The starting design is a nanobody that sits against the strands and an adjoining loop of its target, a CopC domain-containing protein from Anaerolineales.

Target sequence: MNRQKWILALALALLLAAWRPWAVQAHAVPVQSIPADGAVLTSSPKQVTVTFSNVLDPSGSQLVVYDRRGQKVDIGDCGVAAVDPTRKTLVTTLESDLPPGKYNIYWTSITDTEDVHDGHVVNGQLEFFIAEPPWLTFLKGVGIALGVATALGGWFGFMATRRQLKRLEQKLQGA

Starting nanobody: QVQLQESGGGLVQPGGSLRLSCAASGTIFSLGFMGWYRQAPGKERELVASIFSDGSTDYAESVEGRFTISRDNVKNTLYLQMNSLKPEDTAMYYCRDMFSDSWGQGTQVTVSS

Modelled complex:
């Protein structure tokens, strides 16, 4: 077997090893969420929706939402959103009137296709925050300002009293 | 279903250390989001430490700097290293798979002089 045949065989093997079929995105990963990842909200959201890059298997795909204390704040109704005909969106309802703080959205996606290769199940997390009302932040600032003013007034009153006592002591000694 | 089994609890003196283990098994397995909770008598169950899919961790203020959560993905085991234990740490400790909302049976930790 001559060198040309070996070179061609090696080149074909390398081309086949380097050739990747046109990859269809097999995994379903988040492409959009409401609340958005990292969002800072001014009010308690009623629900979480997460839209994925691929069609979801509704039996195994889910969202769970936890507060920073480890309490579950979704009501356990997670499902594929009926209003999304592409079946790529999970939705879950949250408890009402969630307090300010950090919240984590944990998701598991299972892709509903026959061509799924390795990594059929994917999971990850997103987060959002609920901010304190602006008026509460203002009231805390007013409270701090009043505390500082009281302390400064007390200090100035103390210093003024000391000056008055010192002047009186000088008068008595001079007499 | 995810099955969780805690071990490593016991009686220890104040200032001592314990290492809790949580062995996970079952058809739906996710060490990607796990937590340790504790419940003292007459109190609500509270989150002590959590570990996320990216390996980041979060701790309750009462245990920050004293407790360390970790996991071994080869053994499918979650750990809680508890150092500088105080009598206030006395509680039943539970492992939770926070995705499946599955709990272990708990392991008792008692810190007394």
């Amino acid at each position: 077997m001559n060198r040309q045949k070996w070179i061609l065989a090696l080149a074909l093997a390398l081309l086949l090893a380097a050739w990747r079929p046109w990859a269809v995105q097999a995994h379903a990963v988040p492409v959009q969420s409401i609340p958005a990842d990292g969002a800072v909200l001014t009010s308690s959201p009623k629900q979480v929706t997460v839209t994925f890059s691929n069609v979801l298997d509704p039996s195994g795909s889910q969202l769970v939402v936890y507060d920073r204390r480890g309490q579950k704040v979704d009501i356990g109704d997670c499902g594929v959103a009926a209003v999304d005909p592409t079946r790529k969106t999970l939705v879950t309802t949250l408890e009402s009137d969630l307090p300010p703080g950090k919240y984590n959205i944990y998701w598991t996606s299972i892709t509903d296709t026959e061509d799924v290769h390795d990594g059929h199940v994917v999971n990850g997390q997103l987060e959002f925050f609920i901010a304190e009302p602006p008026w509460l932040t203002f009231l805390k600032g007013v409270g701090i300002a009043l505390g500082v003013a009281t302390a400064l007034g007390g200090w100035f009153g103390f210093m003024a009293t000391r000056r008055q006592l010192k002047r009186l002591e000088q008068k008595l000694q001079g007499a | 279903q995810v099955q969780l089994q805690e071990s490593g609890g016991g009686l220890v003196q104040p200032g001592g250390s314990l290492r809790l283990s949580c062995a996970a098994s079952g058809t739906i397995f996710s060490l990607g989001f796990m937590g340790w909770y504790r419940q003292a008598p007459g109190k609500e169950r509270e989150l002590v430490a959590s570990i996320f899919s990216d390996g980041s961790t979060d701790y309750a203020e009462s245990v920050e700097g004293r407790f360390t959560i970790s996991r071994d993905n080869v053994k499918n085991t979650l750990y809680l290293q508890m150092n500088s234990l105080k009598p206030e740490d006395t509680a039943m400790y539970y492992c939770r798979d926070m995705f499946s909302d599955s709990w272990g049976q708990g392991t008792q930790v008692t810190v007394s002089s």

Residues are numbered sequentially along each chain, not by an antibody scheme. The binder's CDR residues F33, F52, M98 and F99 cover a strand surface that includes the target's V64, Y66 and Y106. Its framework residues Y37 and L47, along with R96 in CDR3, meet the target loop at G70. All structures and changes in binding here come from computation, not experiment.

## Mutant 1

F52N+F99I is predicted to bind far better than the start and becomes the best design so far. In CDR2, a ring lying against the target's Y106 and Q125 gives way to an amide that hydrogen-bonds to Q125. In CDR3, isoleucine only grazes the target patch around V64 that phenylalanine covered. The new polar pairing may explain the gain, though neither replacement is tested alone.

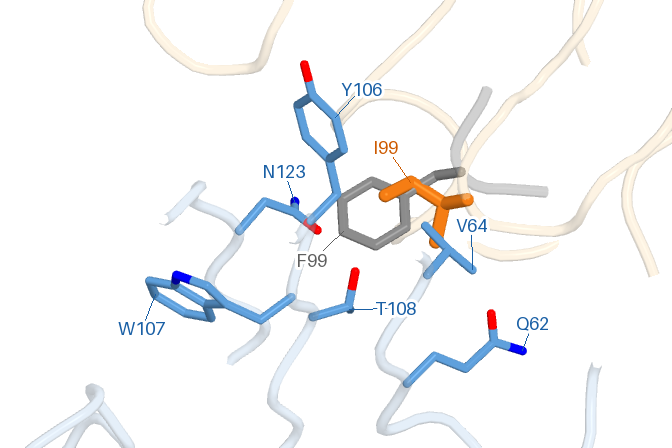
F99I beside target Q62, V64, Y106 and T108, with the old side chain gray, the new one orange and target residues blue. Dashes in these pictures mark polar contacts in a single prediction; only those that persist from model to model count as bonds in the text.

## Mutant 2

F29I+R96Y ranks far worse than the best design so far. It removes the CDR1 ring that touches target I110 and the arginine that lies against target Y66 and hydrogen-bonds to the G70 backbone. The mutant cannot be placed reliably, so its new contacts are unknown.

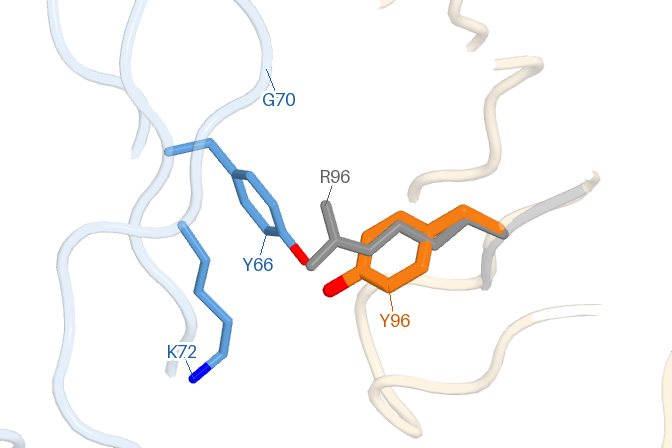
R96Y overlaid on the earlier design's pose, near target Y66, G70 and K72.

## Mutant 3

S53R+I99F scores far below the best design so far. A long, charged side chain replaces the CDR2 serine against target N123, and the ring returns to binder position 99. Crowding is possible, but the modelled pose is too uncertain to tell.

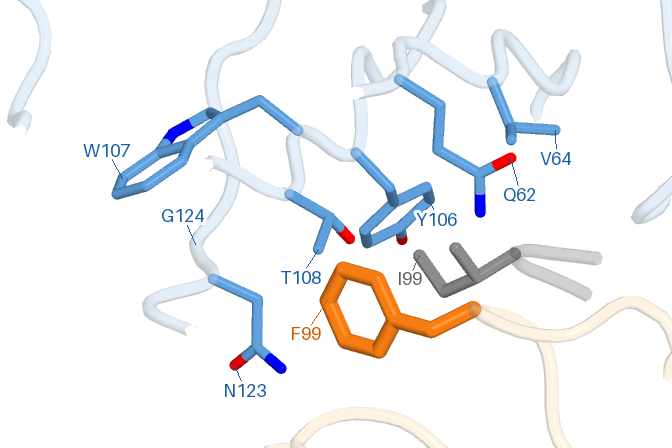
I99F among target Q62, V64, Y106, W107 and T108.

## Mutant 4

F29D+G32H ranks about the same and is not kept. Within CDR1, aspartate gives up the contact with target I110, while histidine rests on and hydrogen-bonds to target N123, which glycine only brushed. The loss and gain may cancel.

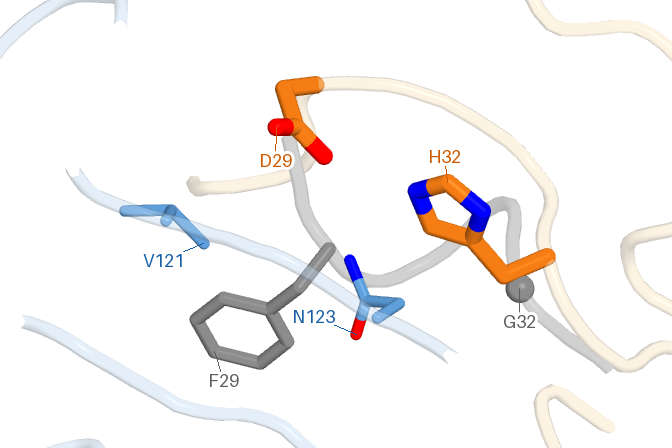
F29D+G32H near target V121 and N123, with the old binder overlaid on the new pose.

## Mutant 5

L31Q+F33I is predicted to bind better and is carried forward. Glutamine lightly touches target N123, where leucine had no stable partner. Isoleucine keeps the contact with target Y106 and trades Y66 for G124. Elsewhere, the binder's R45 backbone gains a hydrogen bond to target Q71, and its I99 settles against target Y106. A smaller hydrophobe at position 33 may let the surfaces fit more closely.

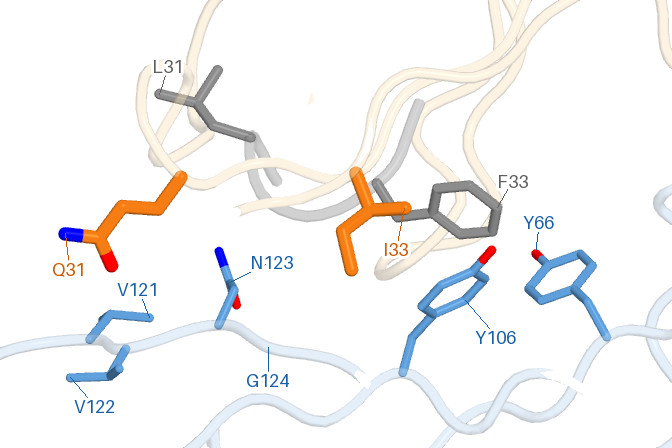
L31Q+F33I beside target Y66, Y106, N123 and G124.

## Mutant 6

N52S+I99N is expected to hurt binding greatly. Serine, perhaps too short, loses the hydrogen bond to target Q125, and binder S53 leaves target N123. The new asparagine at 99 bonds to the target's W107 backbone and touches N123, but no longer nestles against Q62 and Y106. An added hydrogen bond need not repay lost packing.

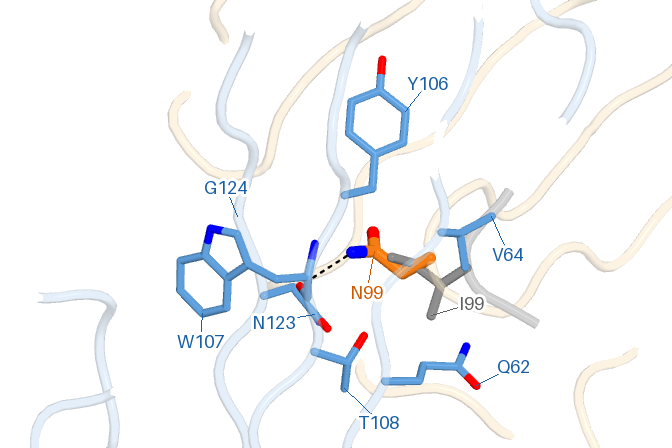
I99N among target Q62, Y106, W107 and N123.

## Mutant 7

N52Y+M98K is far less likely to bind, by the model. The amide bonded to target Q125 becomes a bulky ring, and the CDR3 methionine against target Y66 and Y106 becomes charged. Burying lysine could be costly, but there is no dependable pose to check.

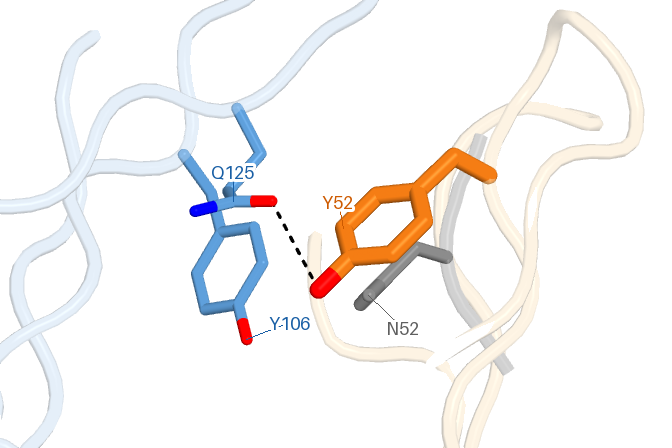
N52Y beside target Y106 and Q125.

## Mutant 8

Q31Y+S53G scores about level with the best design so far, which stays in place. Both old residues touched target N123, the glutamine only faintly, and neither new one holds a lasting contact. Those contacts therefore seem to contribute little.

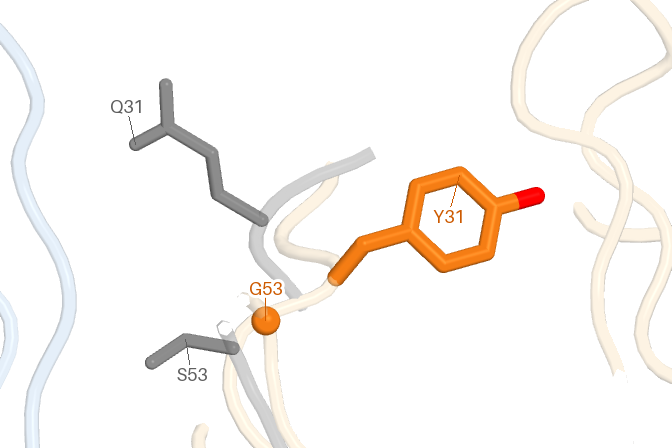
Q31Y+S53G with the old binder overlaid on the new pose and no target residue near enough to draw.

## Mutant 9

I28T+S53R ranks worse. Binder position 28, in CDR1, has no stable target contact before or after, and arginine lies against target N123 as serine did. The contacts do not explain the drop.

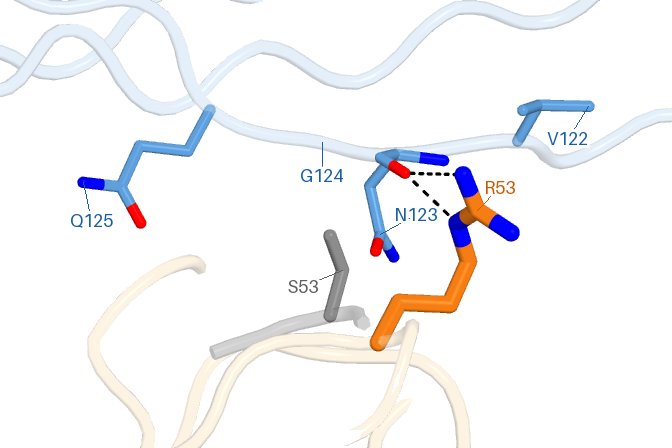
S53R beside target V122, N123, G124 and Q125.

## Mutant 10

N52W+S53T is predicted to bind far worse. Both CDR2 residues grow, one facing target Q125 and the other N123. No trustworthy pose emerges, but tryptophan plausibly cannot reproduce the small amide's hydrogen bond to Q125.

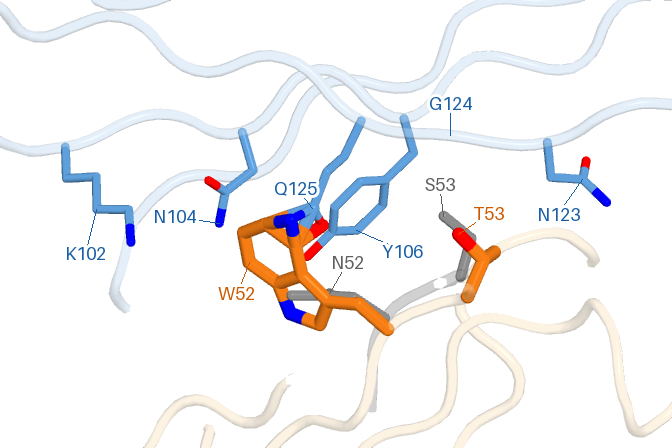
N52W+S53T near target Y106, N123 and Q125.

## Mutant 11

Q31D+I33M scores far below the best design so far. The aspartate's backbone hydrogen-bonds to target N123, while binder S53 loses touch with that residue. Methionine keeps target Y106 but not G124. These shifts seem small for such a fall; the added charge or the loss of isoleucine's branched shape may matter.

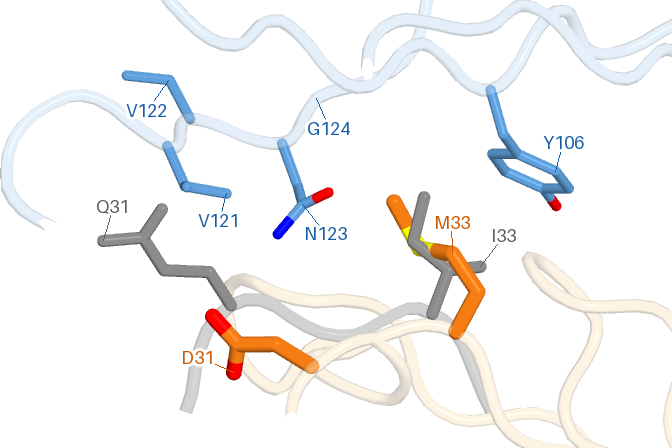
Q31D+I33M beside target Y106, N123 and G124.

## Mutant 12

N52G+R96Y ranks far worse. It removes the side chains that hydrogen-bond to target Q125 and the G70 backbone, and its placement is uncertain. Both mutants containing R96Y have fared this way, which suggests, without isolating it, that tyrosine is a poor substitute for the flexible arginine.

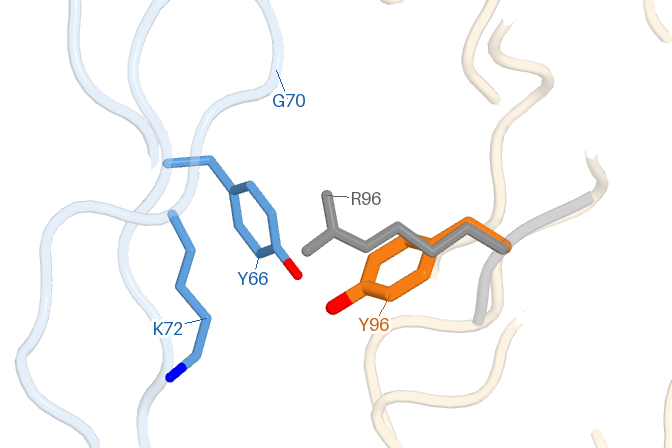
R96Y superimposed on the earlier design's pose, beside target Y66, G70 and K72.

## Mutant 13

S53A+I99M is expected to help binding and becomes the best design so far. Alanine preserves the contact with target N123 without a hydroxyl. Methionine retains the backbone hydrogen bond to target Q62 and the packing against Q62 and Y106, and extends to V64, W107 and T108. Binder D101 also meets target K72. The long, flexible side chain probably fills this patch more fully than isoleucine.

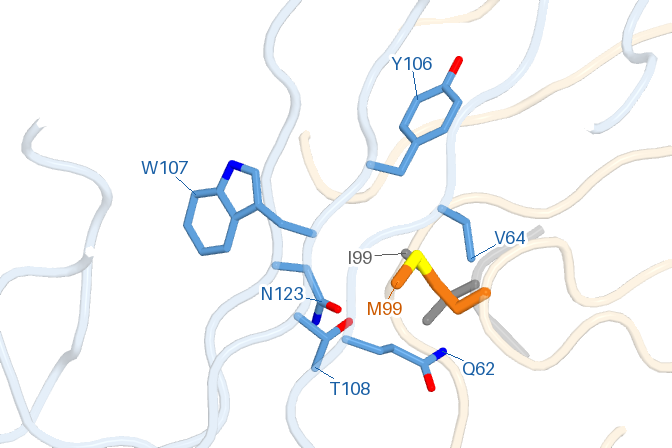
I99M among target Q62, V64, Y106, W107 and T108.

## Mutant 14

I33F+M99F is much less likely to bind, by the model. F33 adds contact with target Y66, but F99 loses target Q62, including the backbone hydrogen bond, and binder D101 leaves target K72. A rigid ring at 99 may keep the backbone from sitting as it does with methionine.

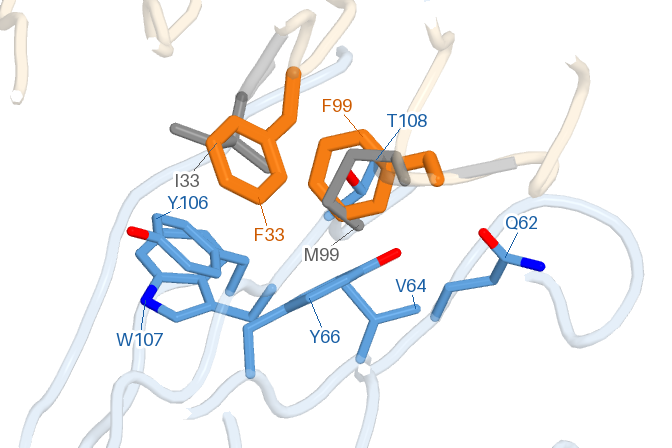
I33F+M99F beside target Q62, V64, Y66 and Y106.

## Mutant 15

I33S+R96I ranks far worse. Serine still touches target Y106 and isoleucine still touches Y66, but a hydrocarbon side chain cannot make arginine's hydrogen bond to target G70. The binder shifts: its Y37 loses its own bond to G70, and its L47 leaves target R69 and G70. R96 may thus help hold the framework against this loop.

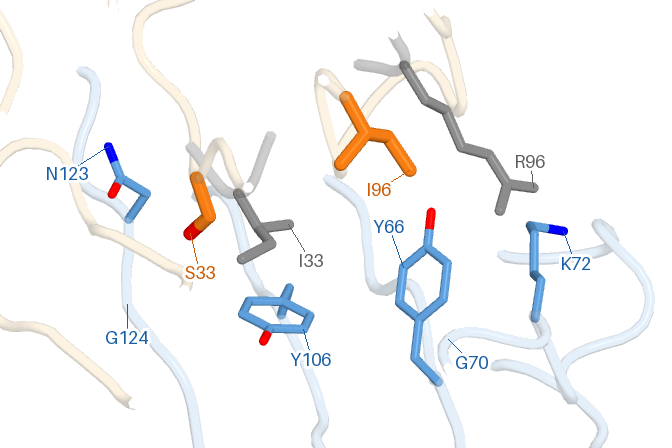
I33S+R96I near target Y66, G70 and Y106.

## Mutant 16

I33F+N52P is predicted to bind worse. Phenylalanine again reaches target Y66, while proline stays against target Y106 but cannot bond to Q125. The hold on target G70 also loosens, as binder R96 loses its hydrogen bond and Y37 its packing. These losses appear to outweigh the added ring contact.

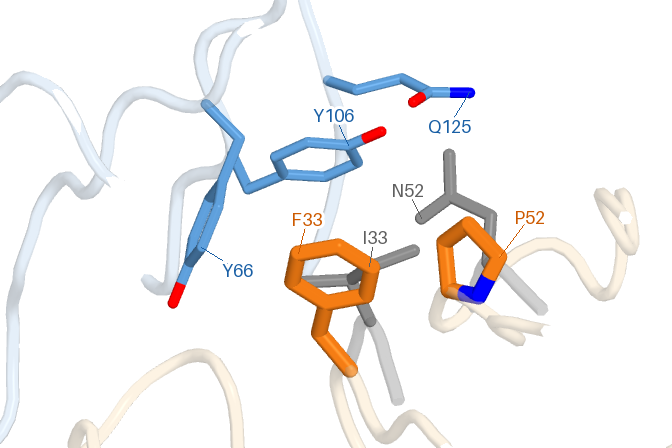
I33F+N52P beside target Y66, Y106 and Q125.

## Mutant 17

G32K+M98A scores far below the best design so far. Lysine finds no stable partner where glycine brushed target N123. Alanine keeps the backbone hydrogen bond to target Y66 but rests against Y106 instead. The binder moves, losing Y37's bond to target G70 and L47's contacts with that loop. Methionine's bulk against Y66 may help set the orientation.

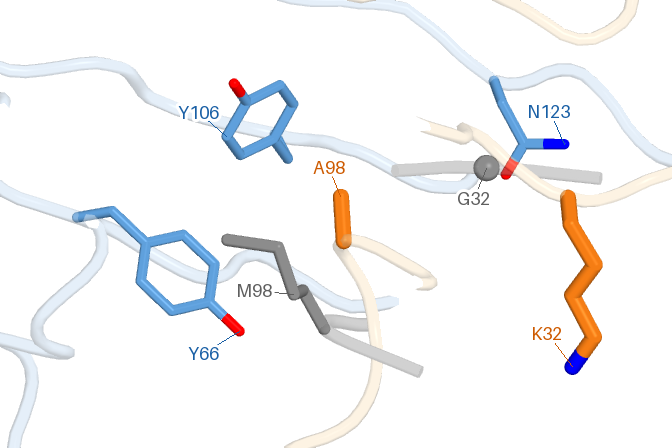
G32K+M98A near target Y66, Y106 and N123.

## The resulting design

The best design overall is mutant 13. It carries L31Q+F33I+F52N+S53A+F99M relative to the start and is predicted to bind far better, with a confidently modelled interface.

Final nanobody: QVQLQESGGGLVQPGGSLRLSCAASGTIFSQGIMGWYRQAPGKERELVASINADGSTDYAESVEGRFTISRDNVKNTLYLQMNSLKPEDTAMYYCRDMMSDSWGQGTQVTVSS

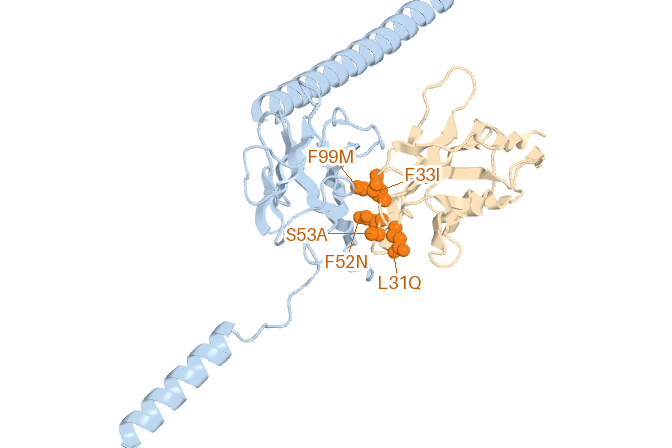
The whole final complex, with the target pale blue, the binder pale orange and side chains that differ from the start as orange spheres.

## What this target wants

Replacements always came in pairs, so preferences at single positions are inferences. On the strands, the predictions favor nonaromatic hydrophobic side chains: binder I33 against target Y106, M98 against Y66, and M99 across Q62, V64 and Y106 to T108. They also favor a small amide, binder N52, to hydrogen-bond with target Q125. At the target's G70 loop, they favor keeping the binder's R96 and Y37 as hydrogen-bond donors, with L47 alongside.

Binder position 53 appears best kept small, while 29, 31 and 32 tolerate some changes. The predictions argue against rings at 33, 52, 96 or 99, arginine at 53, a short polar residue at 99, and a shortened or charged residue at 98. They do not favor new contacts that come at the expense of the hydrogen bonds to target Q62, G70 or Q125.